A tyrosine on a loop, beside a stretch of strands bearing hydrophobic and acidic side chains, marked the site on this target, a bacterial DUF4926 domain-containing protein.

Target sequence: MNDTPKLFDVVALLEDIPDYRLSRGQVGTIVEELAPHVFEVEFSDDNGRTYALLALRSDQFIVLHYEPKLAA

Starting minibinder: MSREERNLRRLLEILEEADSEEMARYLMEALLRKAERVPSVSRRFLEDFIRDLREAIRGYSDEFEVLADEIERALREKLRQ

Predicted starting complex, target first:
């Protein structure tokens, strides 16, 4: 919410985007900051192949975080 | 339509919904960067894209026509044989 999305953040879709065959919950990676609140996101399949690459507004995704601070 | 052409089209769709001239300028500059990097485009894509681009910027300041000219020039350098 207070985190500004940035290059290489991992994100999850908050809505379906049918024209690109993308569904809510699918995970992608920010690969470019195109404009304020507009980011290019890459979606890759299980084989590492890009199956979608498109501009998204930041209100169409949530940034996923994982920052373990615990000793191993 | 290639993935790169579809990618350009998507960004134009966002530009068409821009709610300020400032946002539109950022998006035009992003379009130019993408046009310079695309490997190739078809002539039909170019013609349709540029027509829609110039319609999207109607009413903005004259600098937007200069940006559109730059984008068109970059895409023309990428026409498929």
């Amino acid at each position: 919410m207070n985190d500004t999305p940035k290059l290489f953040d991992v994100v999850a879709l908050l809505e379906d985007i049918p024209d690109y065959r993308l569904s809510r919950g699918q995970v992608g990676t920010i690969v470019e900051e195109l404009a304020p609140h507009v980011f290019e996101v890459e979606f890759s399949d299980d084989n590492g192949r890009t199956y979608a690459l498109l501009a998204l507004r930041s209100d169409q995704f949530i940034v996923l975080h994982y920052e373990p601070k615990l000793a191993a | 339509m290639s993935r790169e052409e579809r990618n350009l089209r998507r960004l134009l769709e966002i530009l068409e919904e821009a709610d300020s001239e400032e946002m539109a300028r950022y998006l035009m500059e992003a379009l130019l960067r993408k046009a310079e990097r695309v490997p190739s485009v078809s002539r039909r894509f170019l013609e349709d894209f540029i027509r829609d681009l110039r319609e999207a910027i109607r009413g903005y300041s004259d600098e937007f026509e200069v940006l559109a000219d730059e984008i068109e020039r970059a895409l023309r350098e990428k026409l498929r044989q």

The binder, 81 residues long, met the site with its first two helices. Each trial made one or more swaps in the parent, the best design up to that point. All structures and outcomes here reflect how a predictive model saw the interface, and none was measured in a lab.

## Trial 1: positions 26 and 37

The swaps p.Tyr26Met and p.Arg37Asn altered helix 2, where Tyr26 rested on target Ala35 and Pro36, and Arg37 formed a salt bridge with target Glu32. The variant ranked far worse. It could not be placed reliably on the target, and either loss may have been responsible.

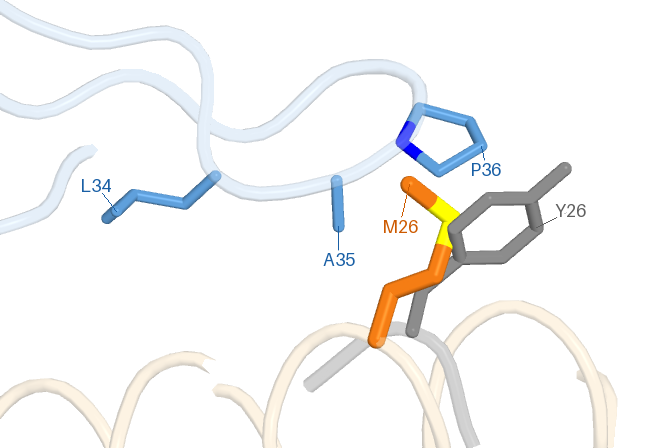
The swap p.Tyr26Met, with the old side chain gray, the new one orange and target Leu34, Ala35 and Pro36 blue. Throughout, dashed lines are the polar contacts of just the one model drawn; some don't hold up in repeat predictions, and the text doesn't count them.

## Trial 2: position 26

On its own, p.Tyr26Arg replaced the ring covering target Ala35 and Pro36. This was a far poorer predicted binder. Arginine reached the same residues, while binder Arg10 slipped off target Tyr20. A flexible, charged chain probably suited this nonpolar patch less than tyrosine did.

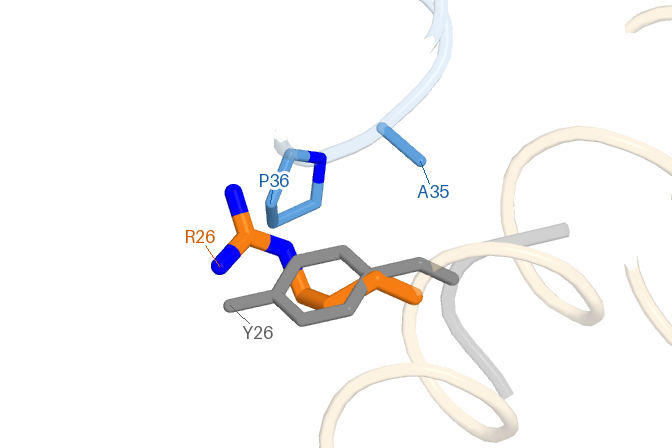
The swap p.Tyr26Arg beside target Ala35 and Pro36.

## Trial 3: positions 7 and 33

Here p.Asn7Lys accompanied p.Arg33Leu. Asn7, in helix 1, had hydrogen-bonded to target Glu40 and the backbone of target Leu53, and Arg33, in helix 2, had paired with target Glu32. The design ranked far below the parent, with no dependable pose. Lysine may have been too long to reproduce asparagine's bonds, though its effect was not isolated.

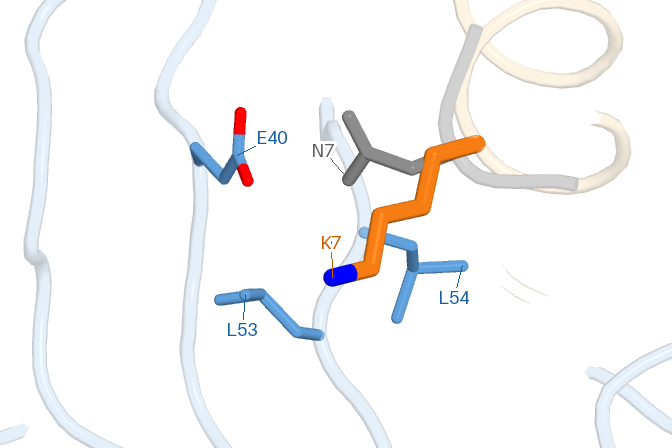
The swap p.Asn7Lys near target Glu40, Leu53 and Leu54.

## Trial 4: positions 7, 10 and 13

Helix 1 received p.Asn7Ile, p.Arg10Phe and p.Glu13Phe. Asn7 had bonded to target Glu40 and Leu53, and Glu13 had grazed target Tyr20. Arg10 had lain against target Tyr20, Leu54 and Ala55, hydrogen-bonding to the Ala55 backbone and target Gln60. Predicted binding was far poorer, and the placement uncertain. None of the new side chains could supply those hydrogen bonds, a plausible cause.

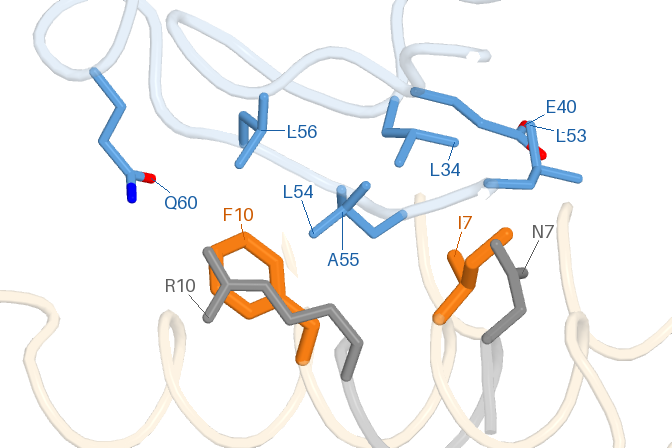
The swaps p.Arg10Phe and p.Asn7Ile among target Glu40, Leu53, Ala55 and Gln60.

## Trial 5: positions 26 and 37

With p.Tyr26Phe and p.Arg37Gln, the ring over target Ala35 and Pro36 shed its hydroxyl, and a partner of target Glu32 became neutral. The pair ranked far worse. Phenylalanine kept the packing, but Gln37 found no lasting contact. Binder Asn7 also lost the target Leu53 backbone, and binder Lys34 left target Leu34, suggesting a wider shift.

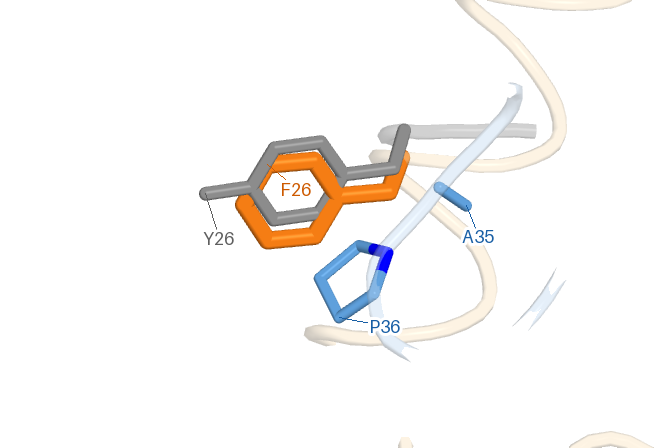
The swap p.Tyr26Phe against target Ala35 and Pro36.

## Trial 6: positions 26 and 67

The same p.Tyr26Phe, over target Ala35 and Pro36, came with p.Leu67Ala in helix 4, which had no stable target contact. Again the ranking was far worse. Phe26 packed as tyrosine had and Ala67 stayed off the target, so the contacts offered no explanation. Either the hydroxyl or the leucine's role in the fold may have mattered.

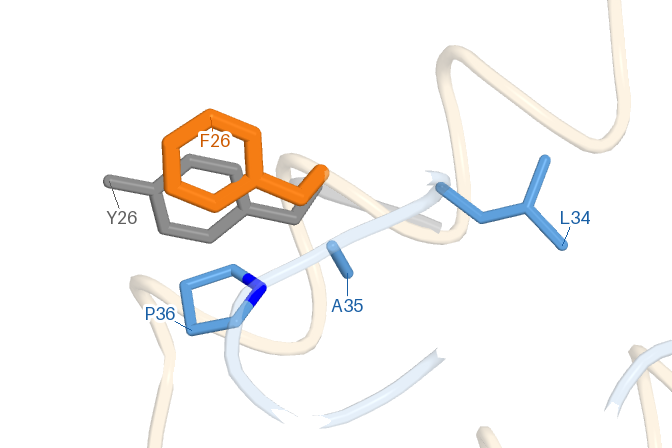
The swap p.Tyr26Phe with target Leu34, Ala35 and Pro36.

## Trial 7: positions 6 and 33

The swaps p.Arg6Tyr and p.Arg33Lys replaced arginines that had, respectively, leaned on target Tyr20 and paired with target Glu32. A far poorer predicted binder resulted. Tyr6 still met Tyr20, but Lys33 made no steady contact, perhaps because lysine lacked arginine's reach.

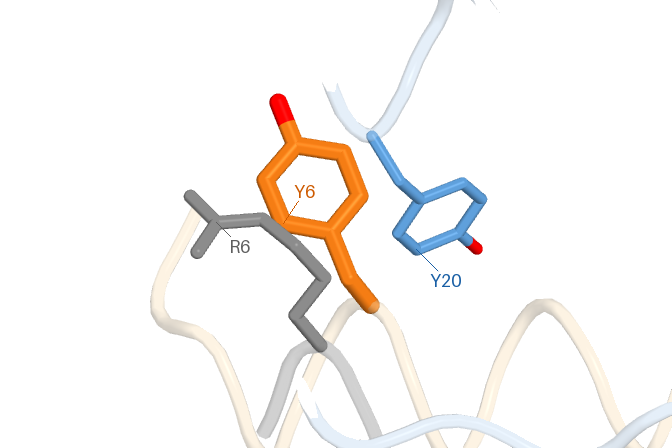
The swap p.Arg6Tyr next to target Tyr20.

## Trial 8: positions 17 and 34

This trial combined p.Glu17Met and p.Lys34Ala. Glu17 had formed a salt bridge with target Arg57, while binder Lys34 had bridged to target Glu32 and Glu40 and lain on target Leu34. The variant ranked far worse and had no trustworthy pose. Removing charge pairs from both helices was a likely reason.

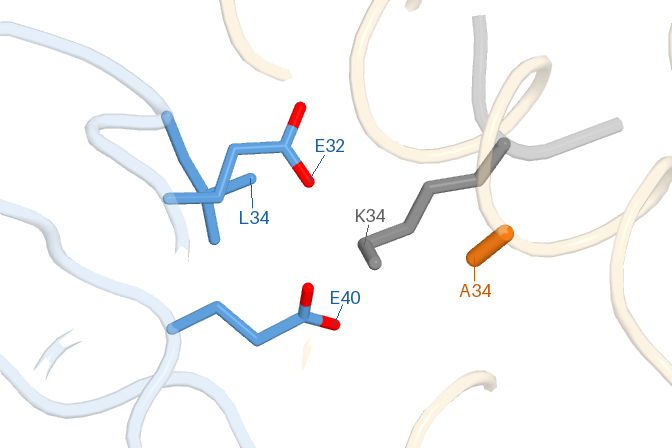
The swap p.Lys34Ala facing target Glu32, Leu34 and Glu40.

## Trial 9: positions 10 and 23

Next came p.Arg10Ser and p.Met23Leu. Arg10 had contacted target Tyr20, Leu54, Ala55 and Gln60, close to target Arg57, and Met23 had rested on target Pro36. The design ranked better and became the parent.

Ser10 kept the Leu54 packing and the Ala55 backbone bond, while Leu23 only brushed target Ala35, Pro36 and Val38. Binder Lys34 lost its bridge to target Glu32. Serine may have relieved repulsion from the positively charged Arg57, but neither swap was tested alone.

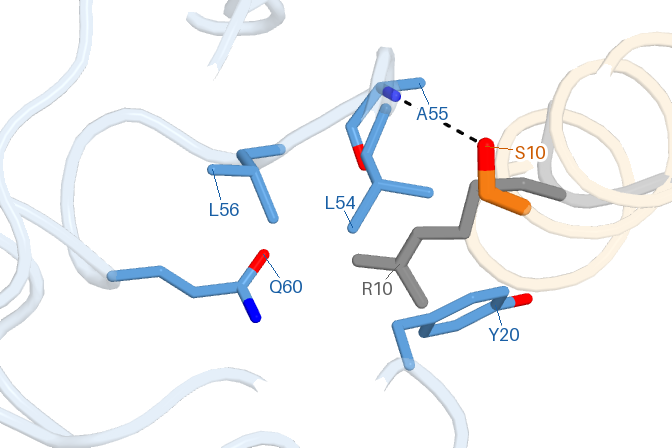
The swap p.Arg10Ser among target Tyr20, Leu54, Ala55 and Gln60.

## Trial 10: positions 9 and 14

The swaps p.Arg9Phe and p.Ile14Trp put aromatic rings on helix 1. Arg9 had skimmed target Tyr20, and Ile14 had nestled among target Val38, Ala55, Leu56 and Arg57. This ranked far worse than the parent. No reliable complex emerged, possibly because tryptophan overfilled the space.

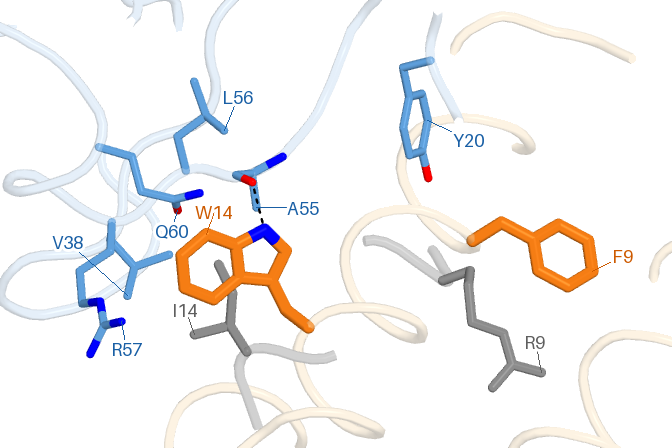
The swaps p.Ile14Trp and p.Arg9Phe with target Tyr20, Val38, Ala55 and Arg57.

## Trial 11: position 10

A single swap, p.Ser10Val, replaced the serine that touched target Leu54 and bonded to the target Ala55 backbone. It gave a far poorer predicted binder with no settled pose. Valine's branched shape and lack of a hydrogen-bond donor probably fitted badly where both serine and arginine had bonded to backbone.

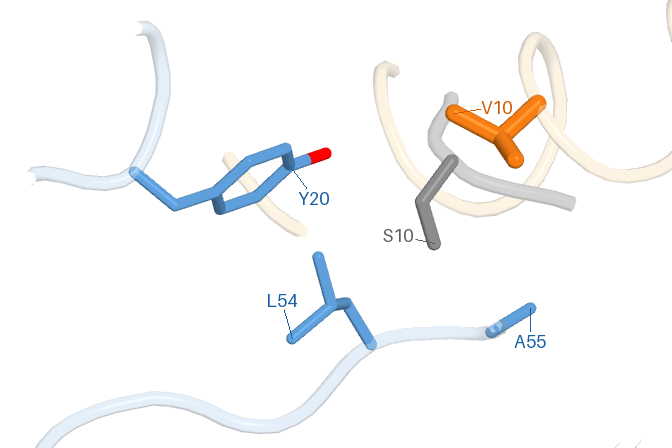
The swap p.Ser10Val near target Tyr20, Leu54 and Ala55.

## Trial 12: positions 14, 33 and 37

Here p.Ile14Leu reshaped the side chain against target Val38, Ala55, Leu56 and Arg57, while p.Arg33Tyr and p.Arg37Asn replaced the partners of target Glu32. The combination ranked far worse. Its pose was doubtful, and altered packing could not be separated from lost salt bridges as the cause.

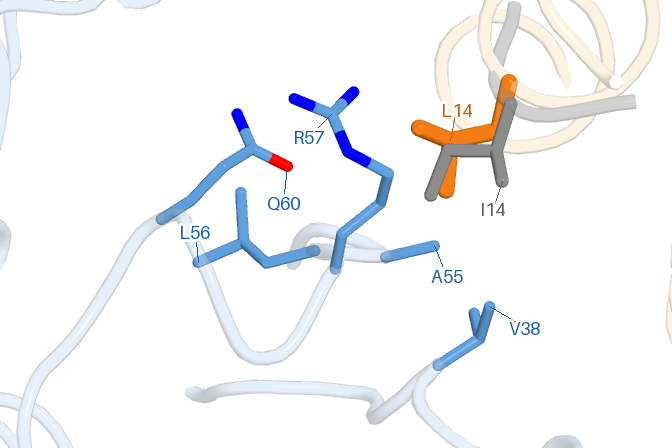
The swap p.Ile14Leu against target Val38, Ala55, Leu56 and Arg57.

## Trial 13: positions 23 and 34

Helix 2 took p.Leu23Tyr and p.Lys34Tyr. Leu23 had lightly touched target Ala35, Pro36 and Val38, and binder Lys34 had engaged target Leu34 and Glu40. Predicted binding fell far below the parent's, with no convincing placement. Added bulk or the missing charge opposite Glu40 could have accounted for it.

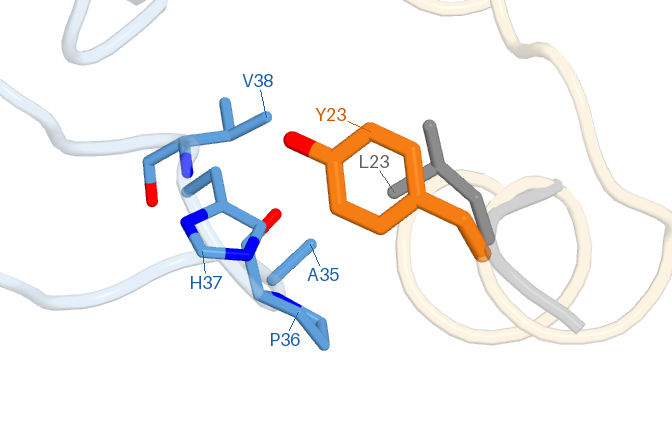
The swap p.Leu23Tyr, overlaid on the parent's pose, near target Ala35, Pro36, His37 and Val38.

## Trial 14: positions 7, 9 and 34

The swaps were p.Asn7Val, p.Arg9Met and p.Lys34Ile. Asn7 had bonded to target Glu40 and Leu53, Arg9 had grazed target Tyr20, and binder Lys34 had met target Leu34 and Glu40. The result ranked far worse.

Val7 packed against Leu53, while Met9 and Ile34 only brushed target Tyr20 and Leu34, respectively. Binder Arg6 and Arg33 gained bonds to the target backbone, and Ser10 gained packing on target Ala55. These apparently did not make up for leaving Glu40 without its partners.

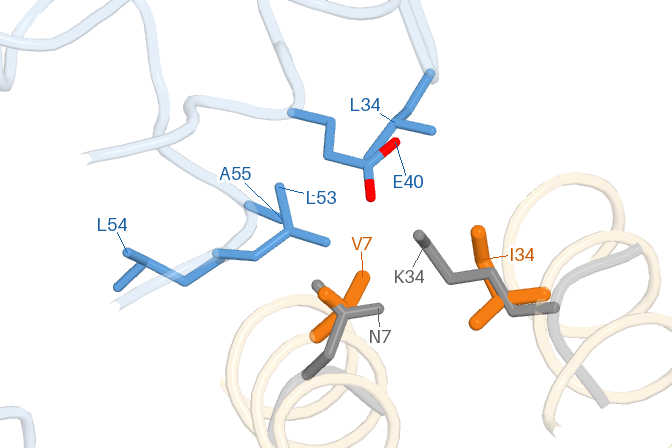
The swaps p.Asn7Val and p.Lys34Ile around target Leu34, Glu40 and Leu53.

## Trial 15: position 3

Near the start of helix 1, p.Arg3Met replaced an arginine that hydrogen-bonded to the backbone of target Thr50. This was a better predicted binder and was carried forward. Methionine lay across target Thr50, Tyr51 and Leu53, suggesting that nonpolar packing was worth more here than the hydrogen bond.

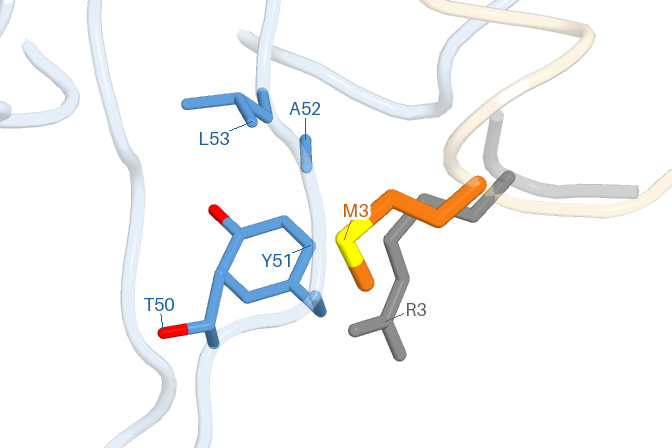
The swap p.Arg3Met along target Thr50, Tyr51, Ala52 and Leu53.

## Trial 16: position 65

In helix 4, p.Glu65Arg reversed the charge of a residue with no lasting target contact. The ranking was essentially unchanged, and the parent stayed. Arginine also kept clear of the target, which probably explained the indifference.

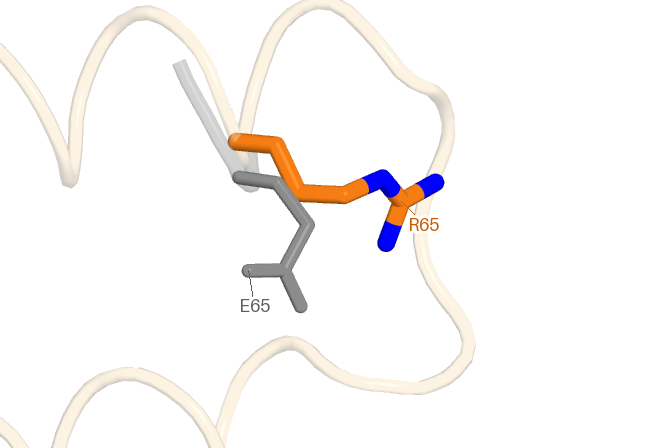
The swap p.Glu65Arg, with no target residue near enough to draw.

## Trial 17: positions 8, 13 and 39

This trial joined p.Leu8Phe, p.Glu13Arg and p.Pro39Ser. In the parent, Glu13 hydrogen-bonded to target Tyr20, while Leu8 and the loop residue Pro39 had no steady target contact. The variant ranked better, and all three swaps were kept.

Arg13 formed a salt bridge with target Asp19. Binder Arg6 and Ser10 gained hydrogen bonds from their backbones to Tyr20, and Ser10 also packed against it. Phe8 and Ser39 stayed off the target, making the new charge pair a plausible cause, though indirect effects of those swaps remained possible.

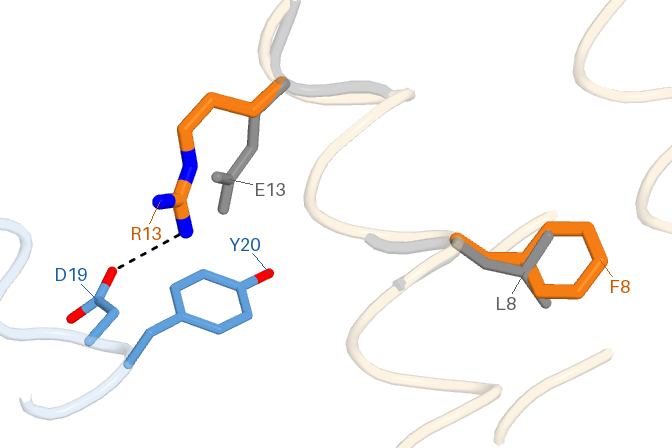
The swaps p.Glu13Arg and p.Leu8Phe with target Asp19 and Tyr20.

## What the predictions favored

The best design came from trial 17 and ranked far better than the start, with a confidently predicted interface. It carried p.Arg3Met, p.Leu8Phe, p.Arg10Ser, p.Glu13Arg, p.Met23Leu and p.Pro39Ser.

Final sequence: MSMEERNFRSLLRILEEADSEELARYLMEALLRKAERVSSVSRRFLEDFIRDLREAIRGYSDEFEVLADEIERALREKLRQ

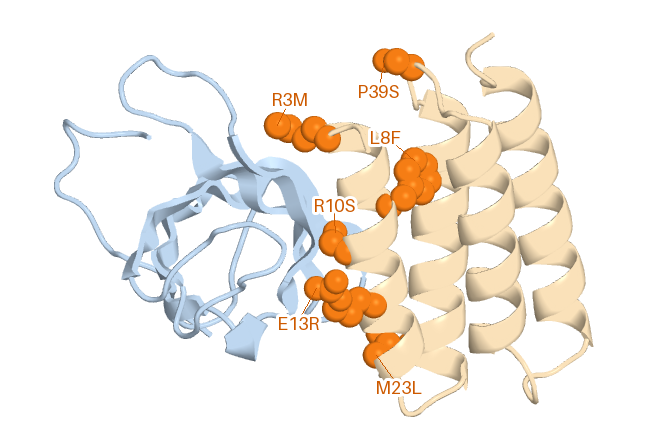
The final complex, with the target pale blue, the binder pale orange and side chains that differ from the start as orange spheres.

On binder helix 1, the predictions favored a flexible nonpolar residue at 3 against target Thr50 and Tyr51, and compact hydrogen-bonding residues at 7 and 10, asparagine and serine, along the backbone of target Leu53 and Ala55. Aliphatic Leu11 and Ile14 covered the hydrophobic strand surface. A positive residue at 13 met target Asp19, and a negative one at 17 met target Arg57.

On helix 2, they favored tyrosine at 26 over target Ala35 and Pro36, nonpolar Leu27 and Ala30 alongside, and lysine at 34 opposite target Glu40. Binder Arg33 and Arg37 were not among the final contacts, although every variant that replaced them, always with other swaps, ranked far worse.

The clearest choices to avoid were arginine at 26 and valine at 10, each tested alone. Combined swaps also argued, less directly, against bulky rings at 10 and 14 and against removing the polar partners of target Glu40.